Scientist: An arginine stands out at this site on the DUF4160 domain-containing protein from Paraburkholderia, because both chains of the starting antibody Fv meet it.

The target sequence is: MPIIARIDGLIIVIYPHDHTPPHVHVLGPDGEIIYELNCPAGPVSIREVRGYSEREARKLAKRVNELVPFLCSAWKGIHA

The starting Fv, numbered sequentially along each chain, is: VH: QVQLVQSGAEVKKPGASVKVSCKAFGYNFFLDEIHWVRQAPGQGLEWVGWIFDVFDSTRYAQKFQGRVTMTRDTSISTAYMELSRLRSDDTAVYYCARINGENRGALDSWGQGTMVTVSS VL: DIQMTQSPSSVSASVGDRVTIACQASQYVRNMLNWYQQRPGKAPQLLIYKASNLQSGVPSRFSGSGSGTDFTLTINSLQPEDFATYYCQQDRFKNVTFGGGTKLEIK

Predicted complex (target, then binder):
């Protein structure tokens, strides 16, 4: 089950077959934003925005940054 | 290796409806976007729409709005496209295809296609 | 919706030739442009994603380039199995759009 967290009505997903560098997919009804985590401490970088605007992706990044230690740990546990 | 297997060919009269199925093998596609693309004989590819059921989300090309419904049953890894009020210019091969989430955004797996023929 | 314009609509070439196919987006799509090959009677197959990345199993004679609005697919040293129709497709926005296709025929 790749859903790691929920944030602002979106889901944060780490796929078992994804490759380094550590990243997360944030999925919503309008599309997808991919953040590179820059483990262990971030801040996240926007890798890709599809369907959402750049402005929306930058705004959400602030919230995702609060979860970076947790998300980095989850990435490591899934891809160990 | 992901495989998408579609239902068989359909012959329909104008005014009828058709429902095409697309079953995934080799993985659980609950989080995948499933797209439907059609191709009339001798013509190019035409996007019909997509479904992403985690959010109960569908999006249809404007041309099909009001005539197409996309659904899925995750318990059997199957997506459906239903097109109503068929007319002769709906005659086409209908493909399902998926976007995998590994930072691609591209349609990396395609079903074999389902021929739908609309004729009197 | 964003429109994708391919040129030429058809091209005749010989085995061994170098062929280029152009795709222009009506709006900026960064590198979010994909190329597909469709052989007669078959489903399309992904060749190139994100403008320039070869899909697994695609021969190295295929290459893609471009960004923004202008993109090119190049086939070096054309082979008999390359005679097919090629489509570009953007995936930056919610709605997907394909180009009109380029049919590559034997000269």
């Amino acid at each position: 089950m790749p859903i790691i967290a929920r944030i602002d009505g979106l889901i944060i997903v780490i796929y078992p077959h994804d490759h380094t560098p550590p990243h997360v997919h944030v999925l919503g009804p309008d599309g997808e934003i991919i953040y590179e985590l820059n483990c262990p401490a971030g801040p996240v970088s926007i890798r890709e925005v599809r369907g959402y605007s750049e402005r929306e992706a930058r705004k959400l990044a602030k919230r995702v940054n609060e979860l970076v230690p947790f998300l980095c740990s989850a990435w490591k546990g899934i891809h160990a | 290796q992901v495989q998408l297997v579609q239902s068989g060919a359909e012959v329909k009269k104008p005014g009828a409806s058709v429902k095409v199925s697309c079953k995934a093998f080799g993985y659980n596609f609950f989080l995948d976007e499933i797209h439907w693309v059609r191709q009339a004989p001798g013509q190019g590819l035409e996007w019909v729409g997509w479904i992403f059921d985690v959010f109960d989300s569908t999006r249809y090309a404007q041309k099909f709005q009001g005539r197409v419904t996309m659904t899925r049953d995750t318990s059997i890894s199957t997506a459906y496209m239903e097109l109503s009020r068929l007319r002769s210019d709906d005659t086409a091969v209908y493909y399902c295809a998926r976007i995998n989430g590994e930072n691609r955004g591209a349609l990396d797996s395609w079903g074999q296609g389902t021929m739908v023929t609309v004729s009197s | 919706d964003i429109q994708m314009t391919q040129s030429p609509s058809s091209v005749s070439a010989s085995v061994g030739d170098r062929v280029t196919i152009a795709c222009q987006a009506s709006q900026y799509v960064r590198n979010m442009l994909n190329w597909y090959q469709q052989r007669p009677g078959k489903a399309p197959q992904l060749l190139i994603y994100k403008a320039s990345n070869l899909q697994s199993g695609v021969p190295s004679r295929f290459s893609g380039s471009g960004s923004g609005t202008d993109f090119t697919l190049t086939i070096n040293s054309l082979q008999p199995e390359d005679f097919a129709t090629y489509y570009c497709q953007q995936d930056r926005f919610k709605n997907v759009t394909f180009g009109g296709g380029t049919k590559l025929e034997i000269k």

Colleague: That is target R50, on a strand. Every structure and outcome here is computed rather than measured, with effects drawn from comparing predicted interfaces.

Scientist: Heavy-chain N103, in CDR-H3, rests against target I34. Is binding preserved in the N103P variant?

Colleague: Yes, essentially preserved in the prediction, so the start remains the running best. Proline has no stable contact, but heavy-chain R104 pairs with target E32 and heavy-chain V54 meets target I11, perhaps compensating.

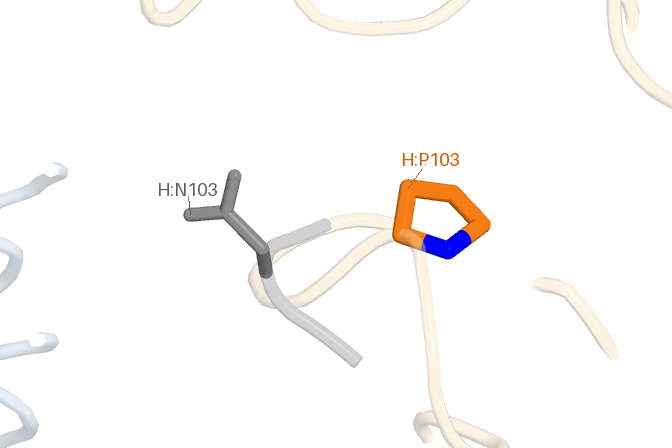
Heavy-chain N103P, with the old binder overlaid on the new pose, the old side chain gray and the new orange; target residues, otherwise blue, are too distant to appear. The close-ups each come from a single predicted structure, whose polar contacts are dashed; the discussion ignores those that don't recur across predictions.

Scientist: Heavy-chain E102, in CDR-H3, lies near the similarly charged target D18. Is E102S worth pursuing?

Colleague: Not for binding, which is predicted to be unchanged. Serine forms a backbone hydrogen bond to target D18, but removing the repulsion apparently matters little.

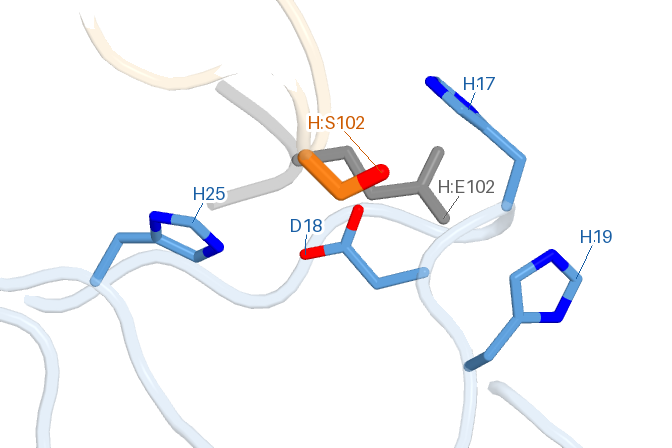
Heavy-chain E102S beside target H17, D18, H19 and H25.

Scientist: Heavy-chain L31, in CDR-H1, contacts target P2 and V13. Assume heavy-chain L31Y/N103Q is introduced. Is binding predicted to drop?

Colleague: Yes, it's predicted to drop, with no reliable pose. Tyrosine may be too large for that patch, though either change could be responsible.

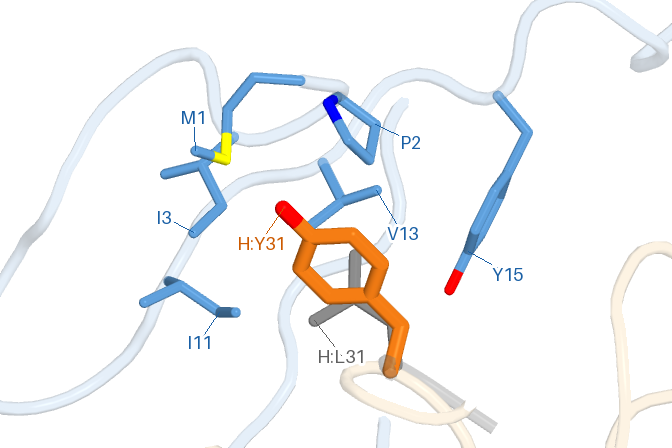
Heavy-chain L31Y near target P2, I3, I11 and V13.

Scientist: Light-chain R30, in CDR-L1, hydrogen-bonds to the target V49 backbone and pairs with target E54. Light-chain R92, in CDR-L3, bonds backbone to backbone with target G51. Does R30A/R92I preserve binding?

Colleague: No, predicted binding is greatly reduced. The pose is uncertain; losing positive charge near target E54 is one possible cause.

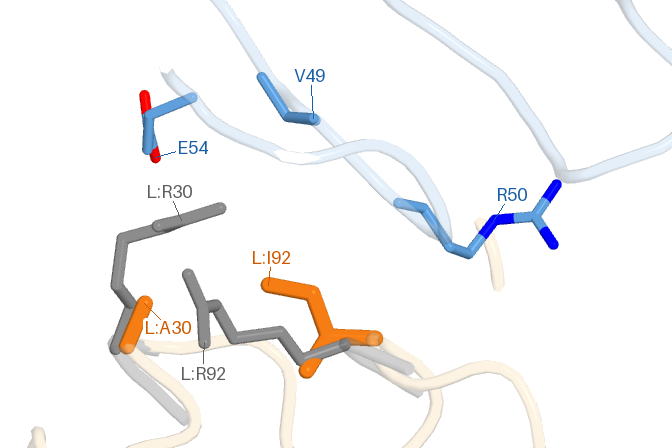
Light-chain R30A/R92I overlaid on the earlier pose, with target V49, R50 and E54.

Scientist: Heavy-chain D56, in CDR-H2, has no lasting contact, while heavy-chain G101, in CDR-H3, grazes target Y15, H25 and E32. Is D56N/G101I worth pursuing?

Colleague: No, this candidate is expected to bind worse and cannot be placed confidently. Isoleucine may crowd the site, but the changes aren't separated.

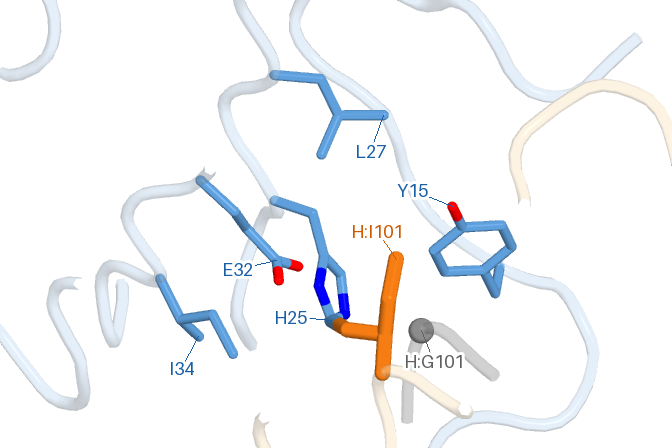
Heavy-chain G101I among target Y15, H25, L27, E32 and I34.

Scientist: Heavy-chain F55, in CDR-H2, lies across target L10, I11, L27, G28 and P29. Assuming F55Y, is binding predicted to drop?

Colleague: Yes, the prediction falls. Without a dependable pose, I can only infer that this nonpolar patch accommodates a hydroxyl poorly.

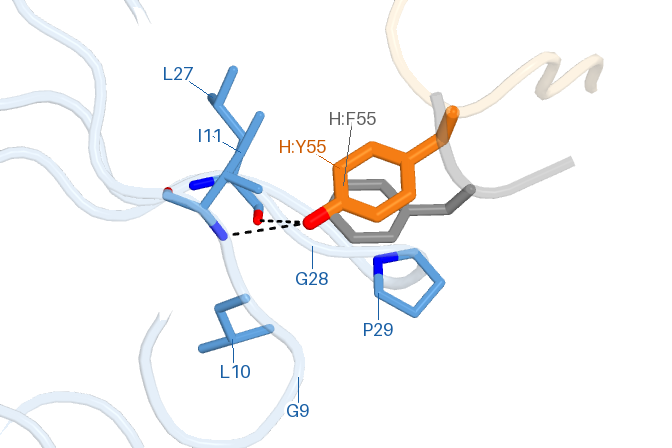
Heavy-chain F55Y with target L10, I11, L27 and P29.

Scientist: Heavy-chain G105, in CDR-H3, brushes target R50. Is binding preserved when G105N joins light-chain R92F, at the backbone link to target G51?

Colleague: No, modelled binding is reduced, and no trustworthy pose emerges. Losing either the glycine's compactness or the arginine's charge might explain it.

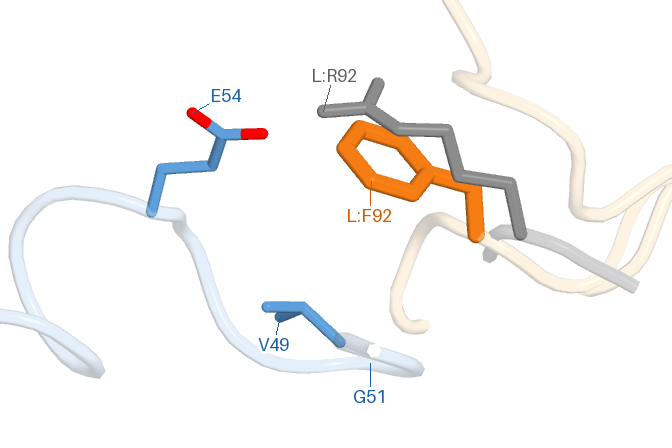
Light-chain R92F near target V49, G51 and E54.

Scientist: Light-chain D91, in CDR-L3, sits against target R50. Is D91K worth pursuing?

Colleague: No, it's predicted to bind far worse. Its placement is unresolved, but lysine would plausibly repel the arginine that aspartate complements.

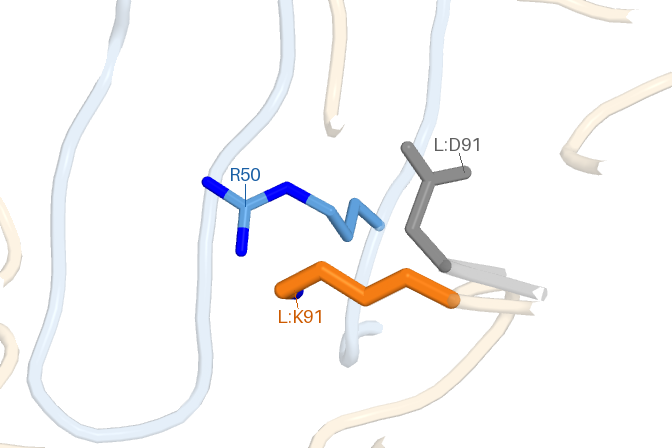
Light-chain D91K superimposed on the earlier pose, beside target R50.

Scientist: Suppose heavy-chain N103V replaces the asparagine that touches target I34. Is binding predicted to drop?

Colleague: No, it's predicted to stay level, and the start is still the running best. Valine makes no persistent contact, while heavy-chain R104 reaches target H25. As with proline, the asparagine's contact seems dispensable.

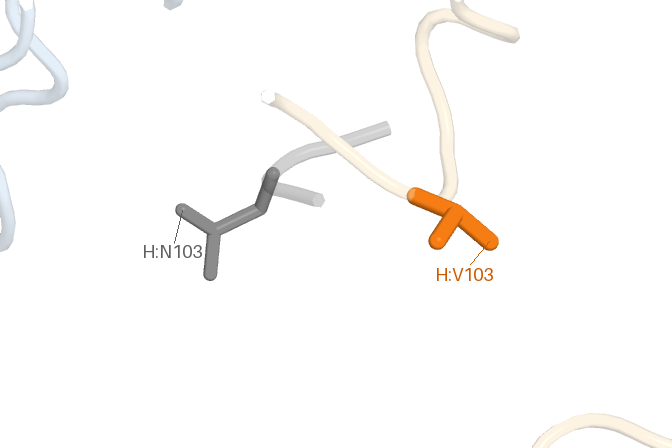
Heavy-chain N103V, with the old binder overlaid on the new pose and no target residue near enough to draw.

Scientist: Heavy-chain E33, in CDR-H1, forms a salt bridge with target R50. Is binding preserved in E33W?

Colleague: Preserved and improved, by prediction, so this becomes the running best. Tryptophan settles against target L27 and G31, and the surface its ring covers probably outweighs the lost bridge.

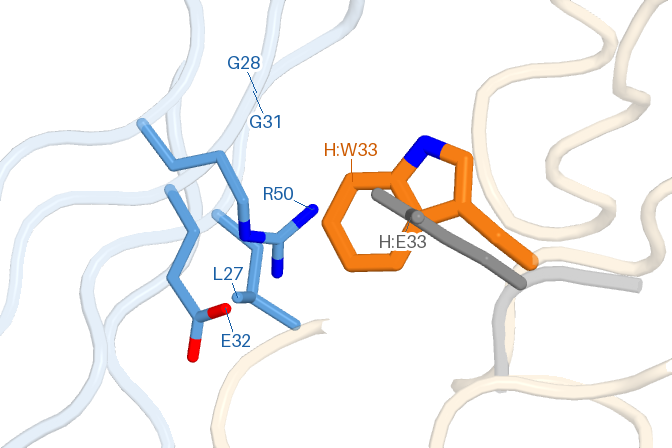
Heavy-chain E33W with target L27, G31, E32 and R50.

Scientist: With that change kept, heavy-chain F55 covers target I11, L27, G28 and P29. Is F55G worth pursuing?

Colleague: No, computed binding is far worse. There is no credible pose, but glycine presumably leaves the hydrophobic patch uncovered.

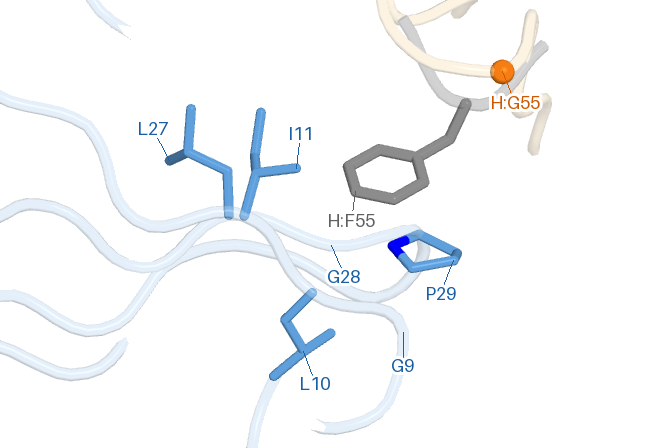
Heavy-chain F55G beside target I11, L27, G28 and P29.

Scientist: Assume light-chain R92Q is introduced where the backbone bonds to target G51. Is binding predicted to drop?

Colleague: Yes, it's predicted to drop sharply, with the pose undetermined. The backbone bond doesn't explain that, since glutamine could make it too. Arginine's charge near target E54 may matter.

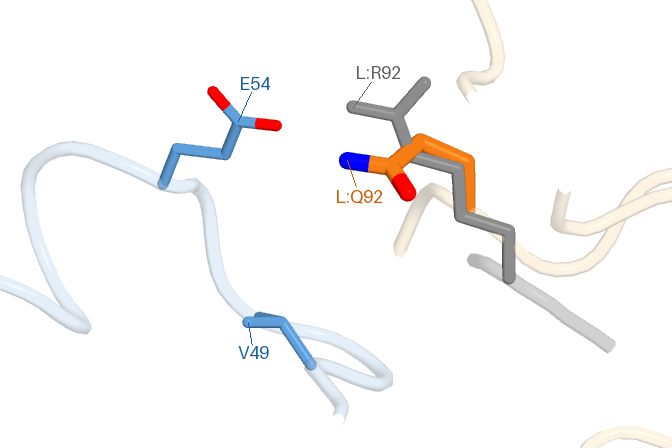
Light-chain R92Q with target V49 and E54.

Scientist: Is binding preserved when heavy-chain F55S replaces the ring lying on target I11, L27, G28 and P29?

Colleague: No, predicted binding is much reduced, again without a reliable pose. Serine, glycine and tyrosine together suggest a need for both bulk and nonpolar character.

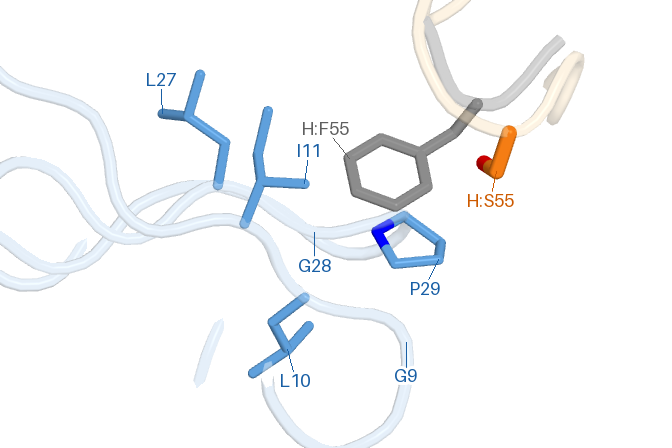
Heavy-chain F55S near target I11, L27, G28 and P29.

Scientist: Light-chain K94, in CDR-L3, touches target G51 and forms a salt bridge with target D30. Is K94R worth pursuing?

Colleague: No, it's expected to bind worse. Arginine keeps the bridge but loses target G51, and light-chain D91 trades packing against target R50 for a backbone hydrogen bond. Lysine's slimmer tip may fit better.

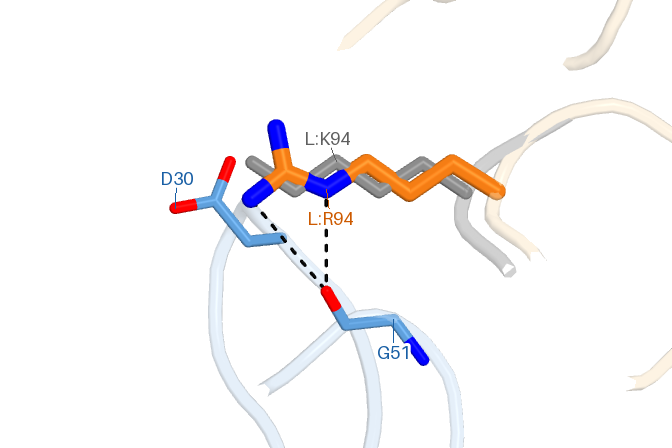
Light-chain K94R beside target D30 and G51.

Scientist: Heavy-chain I99, in CDR-H3, only skims target R50. Assuming I99Y, is binding predicted to drop?

Colleague: No, it's predicted to rise greatly, making this candidate the running best. Tyrosine lies against target E32 and R50 and hydrogen-bonds to that glutamate, so its ring and hydroxyl likely suit the charged pair. Heavy-chain W33 also reaches target R50, although heavy-chain E102 loses a bond to target H19.

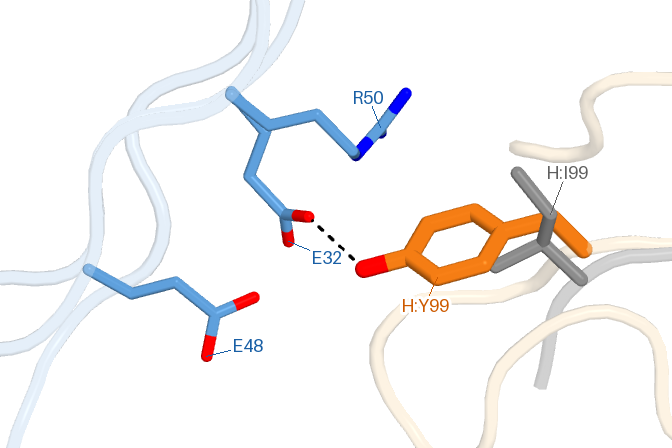
Heavy-chain I99Y with target E32, E48 and R50.

Scientist: Heavy-chain D53, in CDR-H2, has no consistent contact, and light-chain R30 pairs with target E54. Is binding preserved in D53N/R30S?

Colleague: Preserved and improved in the prediction, so both changes enter the running best. Neither new residue holds onto the target. Elsewhere, heavy-chain W50, F52 and N103 gain contacts with target D30, G28 and D18 respectively, while heavy-chain L31 and W33 lose some. The interface may resettle, but neither change can be credited alone.

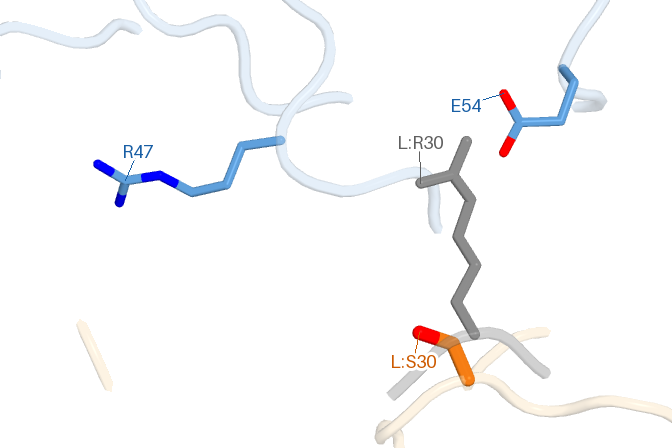
Light-chain R30S near target R47 and E54.

Scientist: Heavy-chain F52, in CDR-H2, presses against target L27 and G28, while heavy-chain Y99 now hydrogen-bonds to target E32 and R50. Is F52L/Y99W worth pursuing?

Colleague: No, modelled binding is worse. Leucine merely grazes target G28, and tryptophan stays against target R50 without the hydrogen bonds. Either loss could account for it.

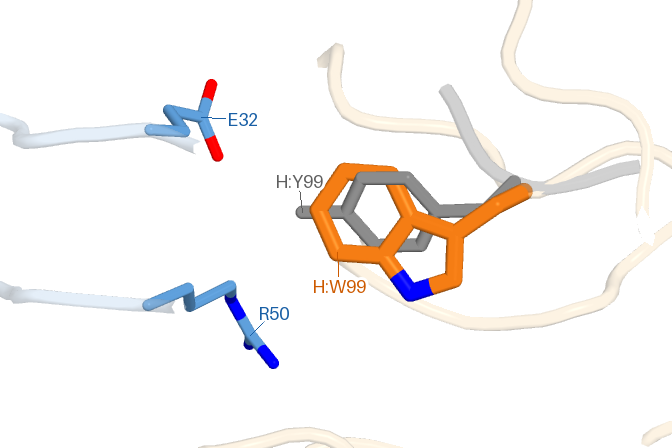
Heavy-chain Y99W beside target E32 and R50.

Scientist: Which candidate is best overall?

Colleague: The one carrying heavy-chain E33W/D53N/I99Y and light-chain R30S. It is predicted to bind far better than the start, with a confidently modelled interface.

Its sequence is: VH: QVQLVQSGAEVKKPGASVKVSCKAFGYNFFLDWIHWVRQAPGQGLEWVGWIFNVFDSTRYAQKFQGRVTMTRDTSISTAYMELSRLRSDDTAVYYCARYNGENRGALDSWGQGTMVTVSS VL: DIQMTQSPSSVSASVGDRVTIACQASQYVSNMLNWYQQRPGKAPQLLIYKASNLQSGVPSRFSGSGSGTDFTLTINSLQPEDFATYYCQQDRFKNVTFGGGTKLEIK

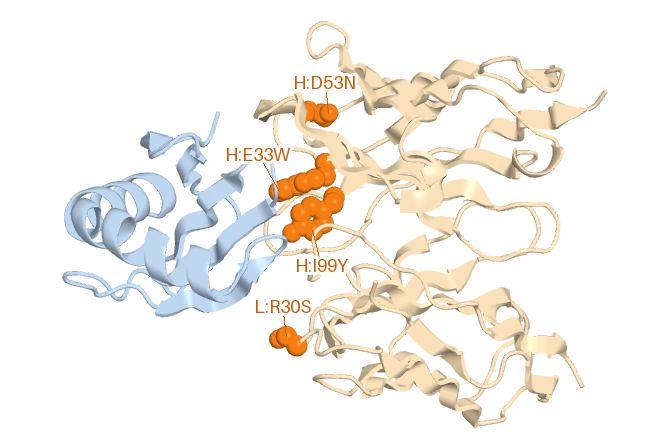
The whole final complex, with the target pale blue, the binder pale orange and side chains that differ from the start as orange spheres.

Scientist: What does this target want from a binder?

Colleague: The predictions favor aromatic side chains around target I11 and the stretch from L27 to E32: heavy-chain F55, W33 and, less certainly, F52. At target R50 they favor heavy-chain Y99, a ring that also hydrogen-bonds, alongside the acidic light-chain D91. They also favor light-chain K94 against target D30, and light-chain R92, which in the final design forms a salt bridge with target E54.

Heavy-chain positions 102 and 103 tolerate some change, at least in the starting design. The predictions argue against small or hydroxyl-bearing residues at heavy-chain 55, and against lysine at light-chain 91, losing the arginine at light-chain 92, or swapping the lysine at light-chain 94 for arginine.